Researcher: The target is a DUF2513 domain-containing protein from Hyphomicrobiales: MKRDMDLIRLLLLEIEEKHDGTGRAVNVQVDGRPRDEVTEHLFMLAEAGLIEGRDASHLQGRNFLVLRMTWNGHEFLDGIRDPKIWAETKEGAKKVGAFSLDVFSAIAKGIVKKKIADLSGVEIDL

The starting minibinder is: GPTTTTTIIFIAIAATAKAITALDKLKEKRKQKKKGGQGQQEEEEAEKEAKEAVKTALQILSQ

Folding the sequences together gives this model.
């Protein structure tokens, strides 16, 4: 299953909205996305340290109970909350159909360099 | 896969987004200074923030 970065952003927004500080598990759903896709992305977010929760898998299927977003999860979401910023940040990743650090890095450098060139007078040593 | 590798891509994405945000903010502050003639300190702060955010992003992206 490929990582879907739009789904990751939507999941973090949903967790932020539904978390109420009671210590109860957050019921996380995204309209139009299969439960298995949502579940696997929640496992990925936990592996990346963006959320905390519990593996509640059983014989009938995988399940992840979300408790909260971590500090790193909040930092990430705050950086990409604005849809315009998110769209610009992920532009290159769409072209290759997968997120890898090497591919993202090459494209992100191009985006940043273009923004610098558009500003005129900002000297950044690349 | 190792947790460190997965965490690094999210850090890189966040750093890139912060750099884009800071560069957009600097563009807006320069536009405001040009129109109103005031805001030199705000533009200088935005420029410092943009340079720092870009430097951080490029260091992370070049690992």
């Amino acid at each position: 299953m490929k990582r879907d970065m739009d789904l990751i952003r939507l999941l973090l927004l949903e967790i932020e909205e539904k978390h109420d500080g009671t210590g109860r598990a957050v019921n996380v759903q995204v309209d139009g996305r299969p439960r298995d896709e949502v579940t696997e992305h929640l496992f990925m977010l936990a592996e990346a340290g963006l959320i905390e929760g519990r593996d509640a898998s059983h014989l009938q299927g995988r399940n992840f109970l979300v408790l909260r977003m971590t500090w790193n999860g909040h930092e990430f979401l705050d950086g990409i909350r604005d849809p315009k910023i998110w769209a610009e940040t992920k532009e290159g990743a769409k072209k290759v159909g997968a997120f890898s650090l090497d591919v993202f890095s090459a494209i992100a450098k191009g985006i940043v360099k273009k923004k610098i060139a558009d500003l005129s007078g900002v000297e950044i040593d690349l | 896969g190792p947790t460190t590798t997965t965490t690094i891509i999210f850090i890189a994405i966040a750093a890139t987004a912060k750099a884009i945000t800071a560069l957009d903010k600097l563009k807006e502050k320069r536009k405001q200074k040009k129109k109103g003639g005031q805001g030199q300190q705000e533009e200088e702060e935005a420029e410092k923030e943009a340079k720092e955010a870009v430097k951080t992003a490029l260091q992370i992206l070049s690992q």

Modeller: All structures and binding effects here are predictions, not experimental findings.

Researcher: The first step mutates the binder with I9->L, F10->T and K18->R. In helix 1, I9 touches target F99 and S100, F10 nestles among target M5, I8, A48, L50 and F76, and K18 has no steady partner. What happens?

Modeller: The set is predicted to be very harmful, and no reliable pose emerges. Small, polar threonine probably cannot fill phenylalanine's greasy pocket.

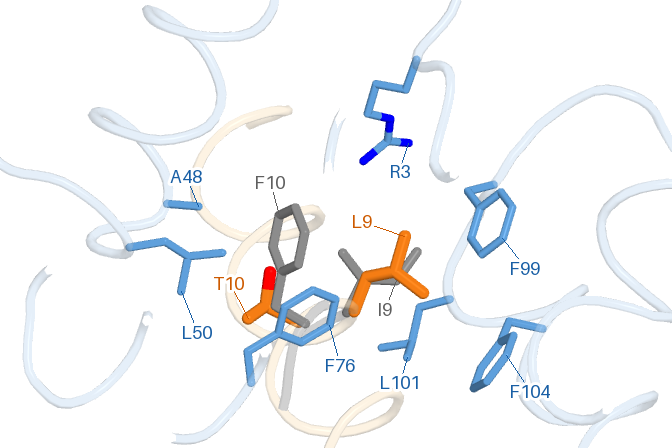
F10->T and I9->L overlaid on the earlier pose near target L50, F76 and F99, with old side chains gray, new ones orange and target residues blue. Here and below, any dashes link polar atoms that lie close in one sampled model; the discussion ignores those that don't recur across predictions.

Researcher: What about A12->E, A19->L, T21->V and L26->V? A12 meets target F104 and L26 target L119, while A19 and T21 only graze the target.

Modeller: This variant badly underperforms in silico and cannot be placed with confidence. Burying a charge against target F104 is one plausible cost.

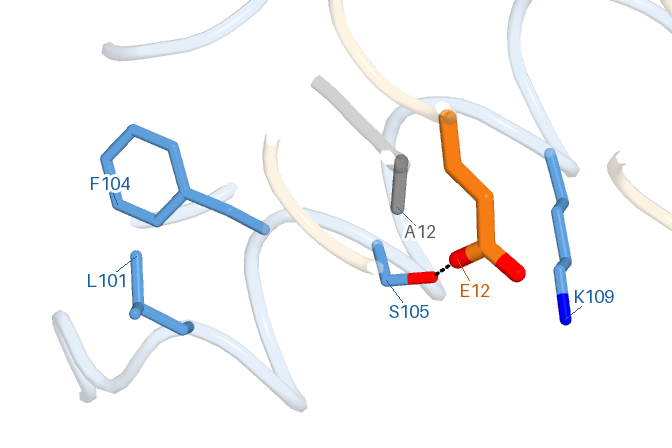
A12->E near target L101 and F104.

Researcher: Next come F10->Y, A12->L, I13->M and L26->K. I13 shares target F76 with F10, and target F104 with A12.

Modeller: A far weaker binder is expected, with no dependable pose. Tyrosine's hydroxyl and leucine's bulk may not fit this snug, nonpolar patch.

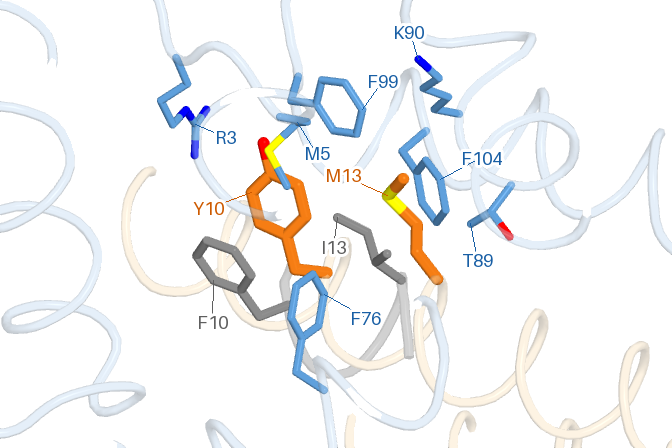
F10->Y and I13->M overlaid on the earlier pose near target F76 and F104.

Researcher: And I9->M, A14->G and A57->L? I9 lies by target F99 and S100, A14 rests on target F76, and A57 in helix 2 has no lasting contact.

Modeller: Together they are predicted to be helpful, and this becomes the template. M9 additionally reaches target L101 and F104, perhaps through methionine's flexibility. G14 only brushes target F76, and L57 target V112. The gain comes despite binder L61 and S62 losing hydrogen bonds.

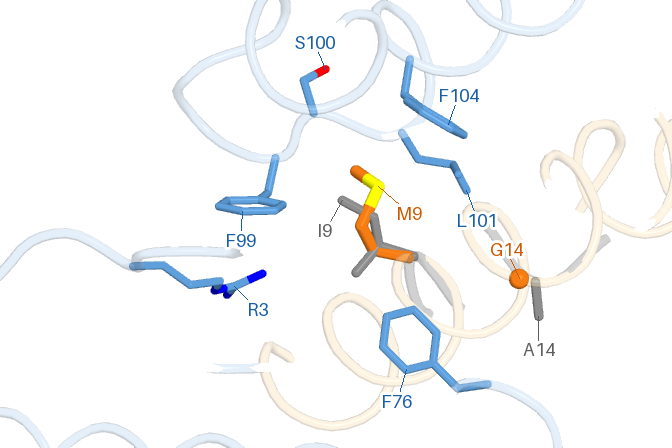
I9->M and A14->G near target F76, L101 and F104.

Researcher: How about F10->L, T16->M and V54->Y? F10 fills its pocket, T16 touches target T89, F104 and A108, and V54 meets target V112 and I124.

Modeller: In silico it underperforms heavily, leaving the pose uncertain. Leucine may underfill the pocket, or the two larger residues may crowd the interface.

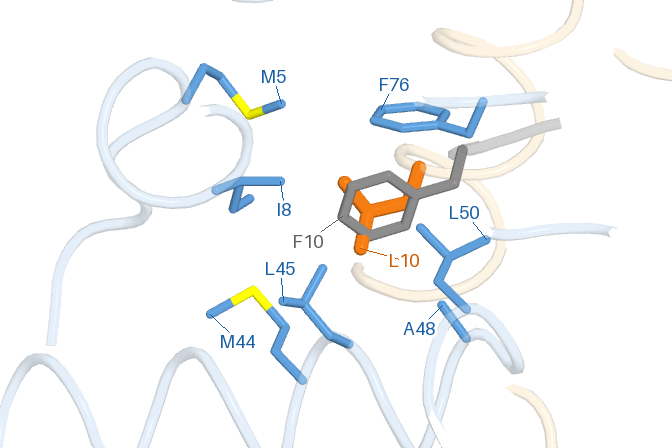
F10->L among target M5, I8, L50 and F76.

Researcher: Take I20->V, L23->S, E47->K and L61->F. I20 contacts target E88, I111 and K115, and L23 target K115, I116 and L119. Binder E47 skims target V122, and L61 lies against target S105 and K109.

Modeller: These are predicted to be severely harmful, with no trustworthy complex. Shrinking I20 and L23 probably removes useful hydrophobic surface.

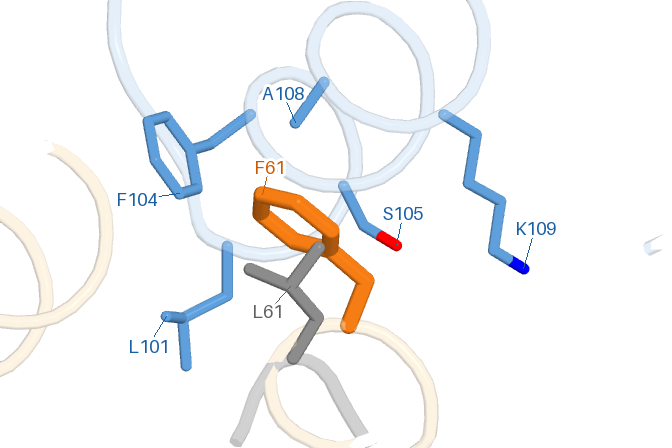
L61->F near target S105 and K109.

Researcher: What of F10->E, D24->N and L26->I? Besides F10's pocket and L26's contact with target L119, this involves D24, which pairs with target K115 near like-charged target E88.

Modeller: It is expected to bind far more weakly, and its placement is unresolved. Charge in an oily pocket is a likely liability, as is removing the salt bridge.

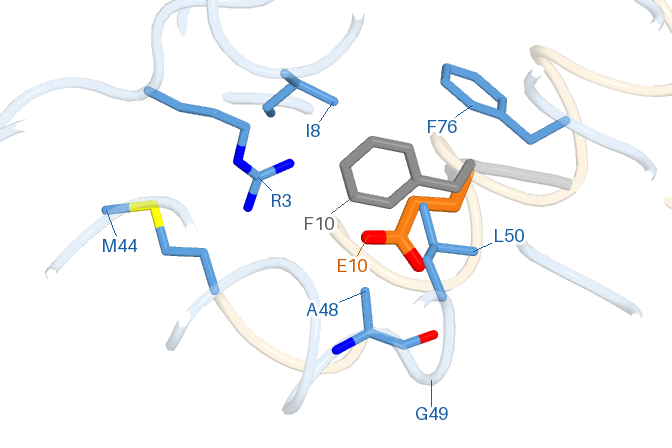
F10->E overlaid on the earlier pose near target I8, L50 and F76.

Researcher: Now L23->V, R30->L, L57->Y and L58->I. L23 leans on target K115, I116 and L119, and R30 hydrogen-bonds to target S120's backbone. L57 grazes target V112, and L58 touches target K109 and L126. How do they fare?

Modeller: They underperform by a wide margin in silico, without a convincing pose. Leucine cannot supply R30's side-chain hydrogen bond, and valine may reach less far than L23.

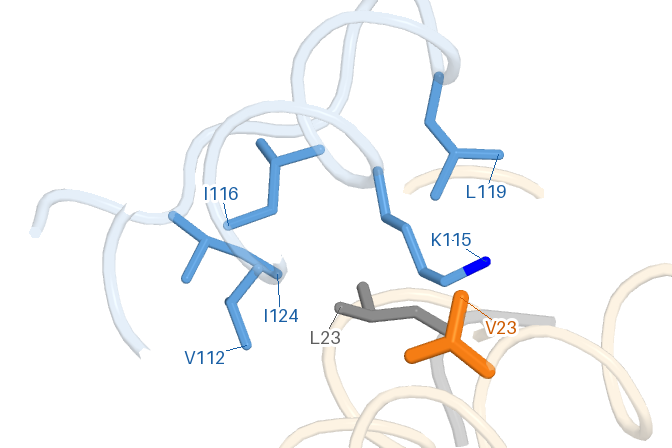
L23->V overlaid on the earlier pose near target K115, I116 and L119.

Researcher: And T6->V, G14->A, D24->R and V54->I? On the target, T6 touches A48, G14 skims F76, D24 pairs with K115, and V54 meets V112 and I124.

Modeller: The combination is predicted to be very harmful. R24 gives up the salt bridge and lies against target I85. V6 moves to target M44 and E47, A14 regains target F76, and I54 trades target V112 for L126. Binder T7 loses its hydrogen bond and M9 its added contacts, suggesting that helix 1 sits less well.

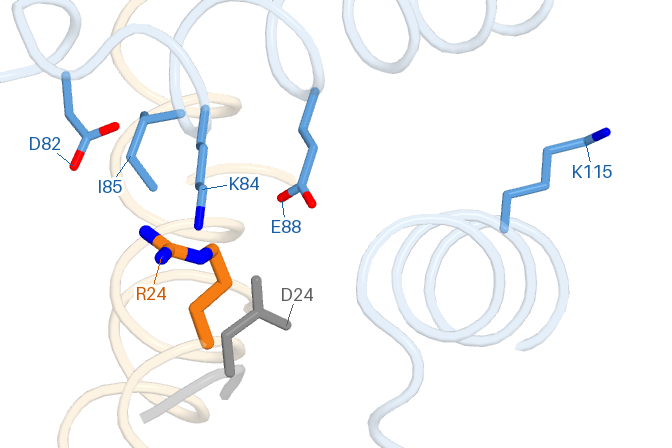
D24->R near target I85, E88 and K115.

Researcher: Consider T4->P, A17->G, E47->K and T56->N. A17 touches target G79 and T89, binder E47 grazes target V122, and the others lack steady partners. What follows?

Modeller: A stronger binder is expected, so this is the new template. The mutated residues make faint contacts at most, but binder I20 gains target I85 and R30 gains target V122. Glycine may let the helix settle closer, though no mutation is isolated.

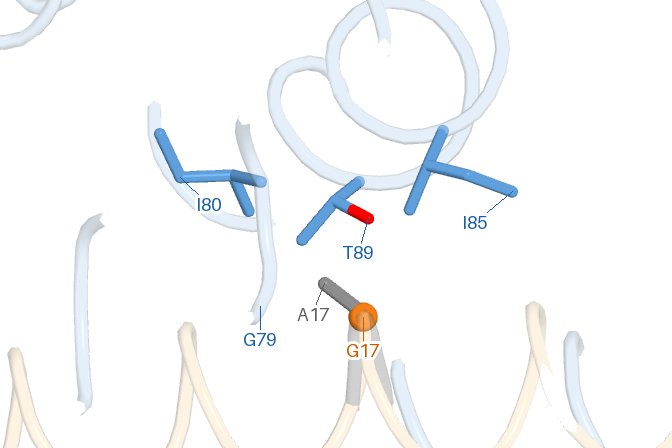
A17->G near target G79, I85 and T89.

Researcher: What about G17->L, K27->L and L57->M? G17 lightly touches target G79, I85 and T89, K27 lies along target L119, and L57 brushes target V112.

Modeller: The trio greatly underperforms in silico. L17 presses against target I85 and T89, L27 keeps target L119, and M57 engages target V112. However, binder T16 loses target T89, and I20 loses target I85 and E88. Bulk at 17 may displace its neighbours.

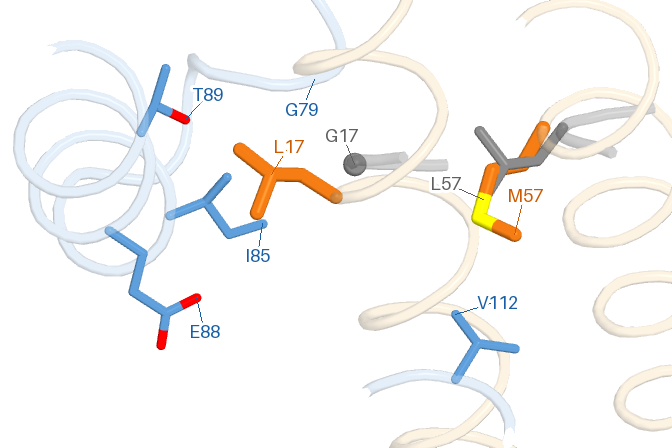
G17->L and L57->M near target I85, T89 and V112.

Researcher: Next are I13->F, L26->F and L61->V. On the target, I13 contacts F76, A93 and F104, L26 covers L119 and V122, and L61 meets F104, S105 and K109. Better or worse?

Modeller: They are predicted to be harmful. F13 adds target I80, T89 and G92, and F26 keeps its partners, but V61 retains only target S105. Binder F10 and T16 also shed contacts, so the ring at 13 may gain at their expense.

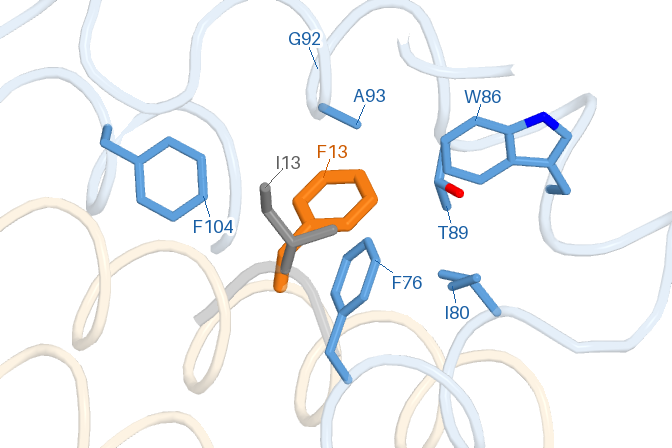
I13->F among target F76, I80, T89 and F104.

Researcher: How about I20->V, L58->K and L61->R? I20 sits against target I85, E88 and I111, and the leucines flank target K109.

Modeller: Expect a much weaker binder. V20 touches only target K115, K58 keeps only target L126, and R61 puts positive charge beside target K109. Lost packing and repulsion could both contribute.

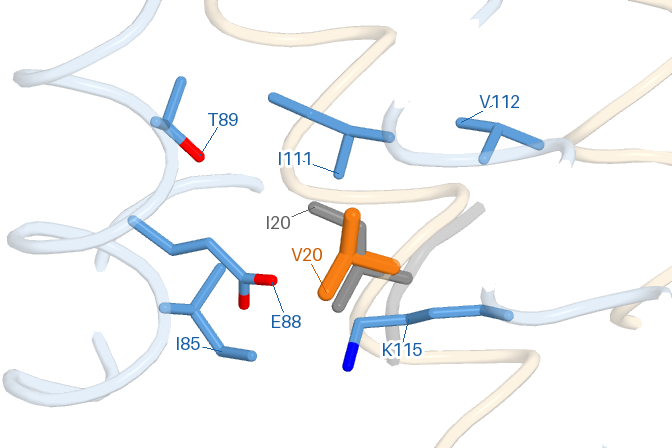
I20->V near target I85, I111 and K115.

Researcher: And M9->W, V54->F and L61->P? On the target, M9 spans V96, S100, L101 and F104, V54 meets V112 and I124, and L61 meets F104, S105 and K109.

Modeller: This step underperforms sharply in silico. W9 keeps only target L101, F54 swaps target I124 for L126, and P61 holds only target S105. The rings may be too bulky, and proline may disturb helix 2's end.

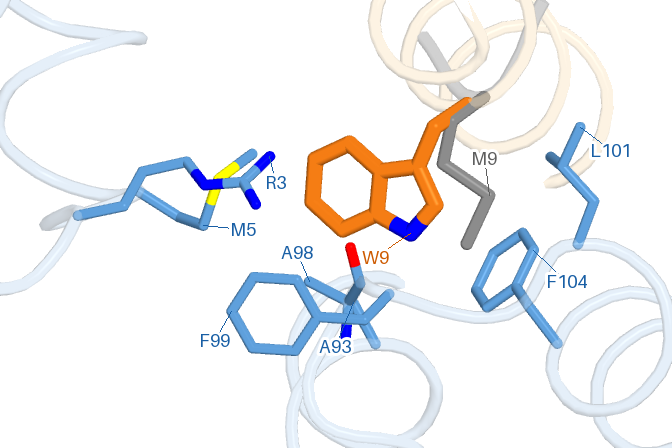
M9->W near target F99, L101 and F104.

Researcher: What of T3->D, R30->Q and K47->E? T3, in the opening loop, has no steady partner. R30 hydrogen-bonds to the backbone of target L119 and S120, and K47 skims target V122.

Modeller: The prediction is that they are helpful, and they carry forward in the template. D3 forms a backbone-to-backbone hydrogen bond with target E47 despite their like charges. Q30 keeps the bond to target S120, binder E47 settles against target V122, and binder K27 bonds to target D118's backbone. Anchoring both ends of helix 1 may explain the gain.

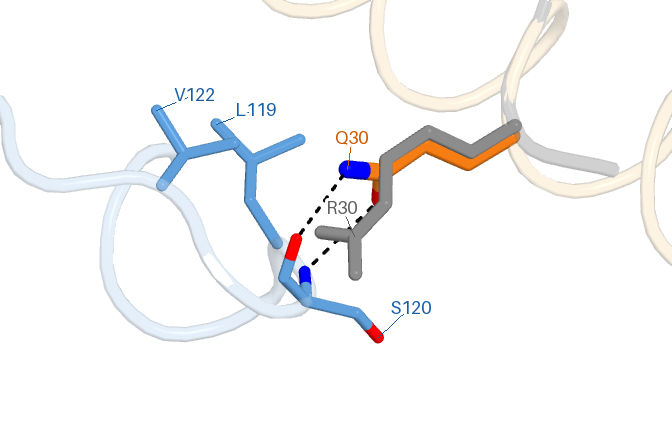
R30->Q near target L119, S120 and V122.

Researcher: Then D3->E, K18->L and L57->P? D3 has that backbone bond, K18 now forms a salt bridge with target E75, and L57 grazes target V112.

Modeller: The result is expected to be a far weaker binder, with no credible pose. Leucine cannot form the salt bridge, and proline probably kinks helix 2.

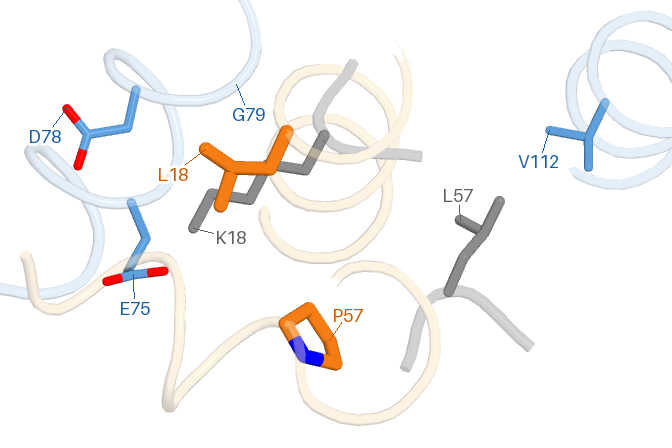
K18->L and L57->P overlaid on the earlier pose near target E75 and V112.

Researcher: What about M9->L, L23->R and E47->K? M9 touches target V96, L101 and F104, L23 target V112, K115 and I116, and binder E47 target V122.

Modeller: These are predicted to be strongly harmful. L9 exchanges target V96 and L101 for F99, while R23 leaves target V112 and I116 and may be repelled by target K115. K47 makes only faint contact, but it appears in an earlier template, making it a less likely cause.

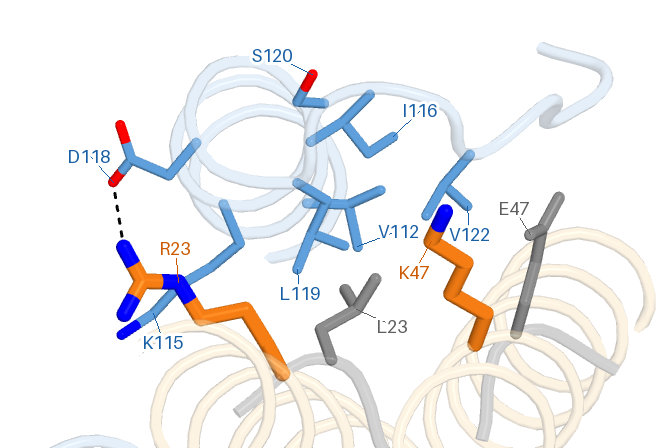
L23->R and E47->K near target K115 and V122.

Researcher: And T7->I, F10->I and K27->L? T7 and K27 hydrogen-bond to the backbone of target A48 and D118, respectively, and F10 occupies its pocket.

Modeller: In silico, the variant underperforms severely. Both hydrogen bonds vanish, as does D3's, and I10 reaches only target L50 and F76. Aliphatic side chains apparently replace neither the polar anchors nor the ring.

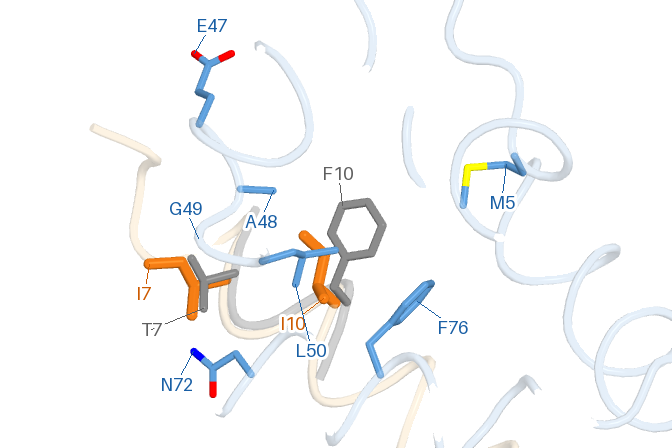
F10->I and T7->I near target A48, L50 and F76.

Researcher: How do G17->Y, K18->H, I20->L and Q30->T fare? On the target, G17 skims G79, I85 and T89, K18 pairs with E75, I20 meets I85, E88 and I111, and Q30 bonds to S120.

Modeller: A much weaker binder is expected, and the pose shifts. Y17 meets target E88, H18 loses the salt bridge, L20 slides toward target V112 and K115, and T30 loses steady contact. Tyrosine's bulk may push the helix out of place.

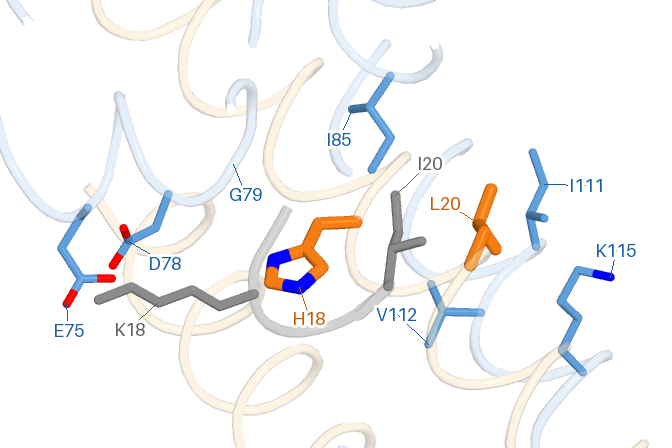
I20->L and K18->H near target E75, I111 and K115.

Researcher: Which design is best overall, and what does this target want?

Modeller: The best carries T3->D, T4->P, I9->M, A14->G, A17->G, R30->Q, T56->N and A57->L. It far outperforms the start in silico, with a confidently predicted interface: GPDPTTTIMFIAIGATGKAITALDKLKEKQKQKKKGGQGQQEEEEAEKEAKEAVKNLLQILSQ

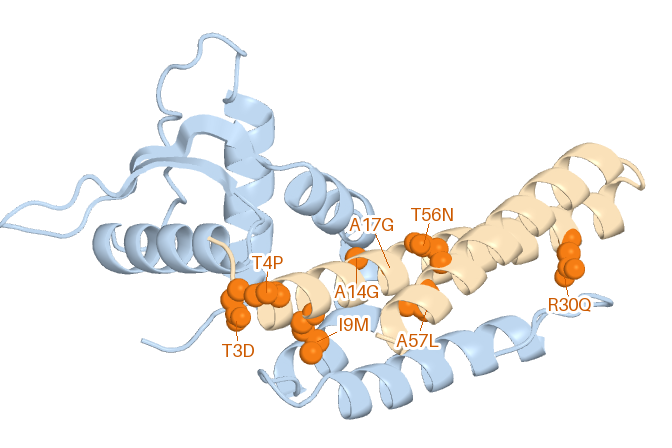
The final complex, with the target pale blue, the binder pale orange and side chains that differ from the start as orange spheres.

Modeller: Since mutations come in groups, each preference is an inference. The predictions favor a hydrophobic face on binder helix 1: phenylalanine at 10 in the pocket by target F76, flexible methionine at 9, isoleucine at 13 and 20, and leucine at 23 and 26. Positions 12, 14 and 17 suit small residues. Binder V54, L58 and L61 extend the nonpolar surface on helix 2.

Around that core, they favor backbone hydrogen bonds to the target from binder D3, T7, K27 and Q30, and salt bridges from K18 to target E75 and D24 to target K115. They disfavor replacing F10, burying charge, adding bulk at 17 or 54, putting proline in helix 2, and placing positive charge beside target K109 or K115.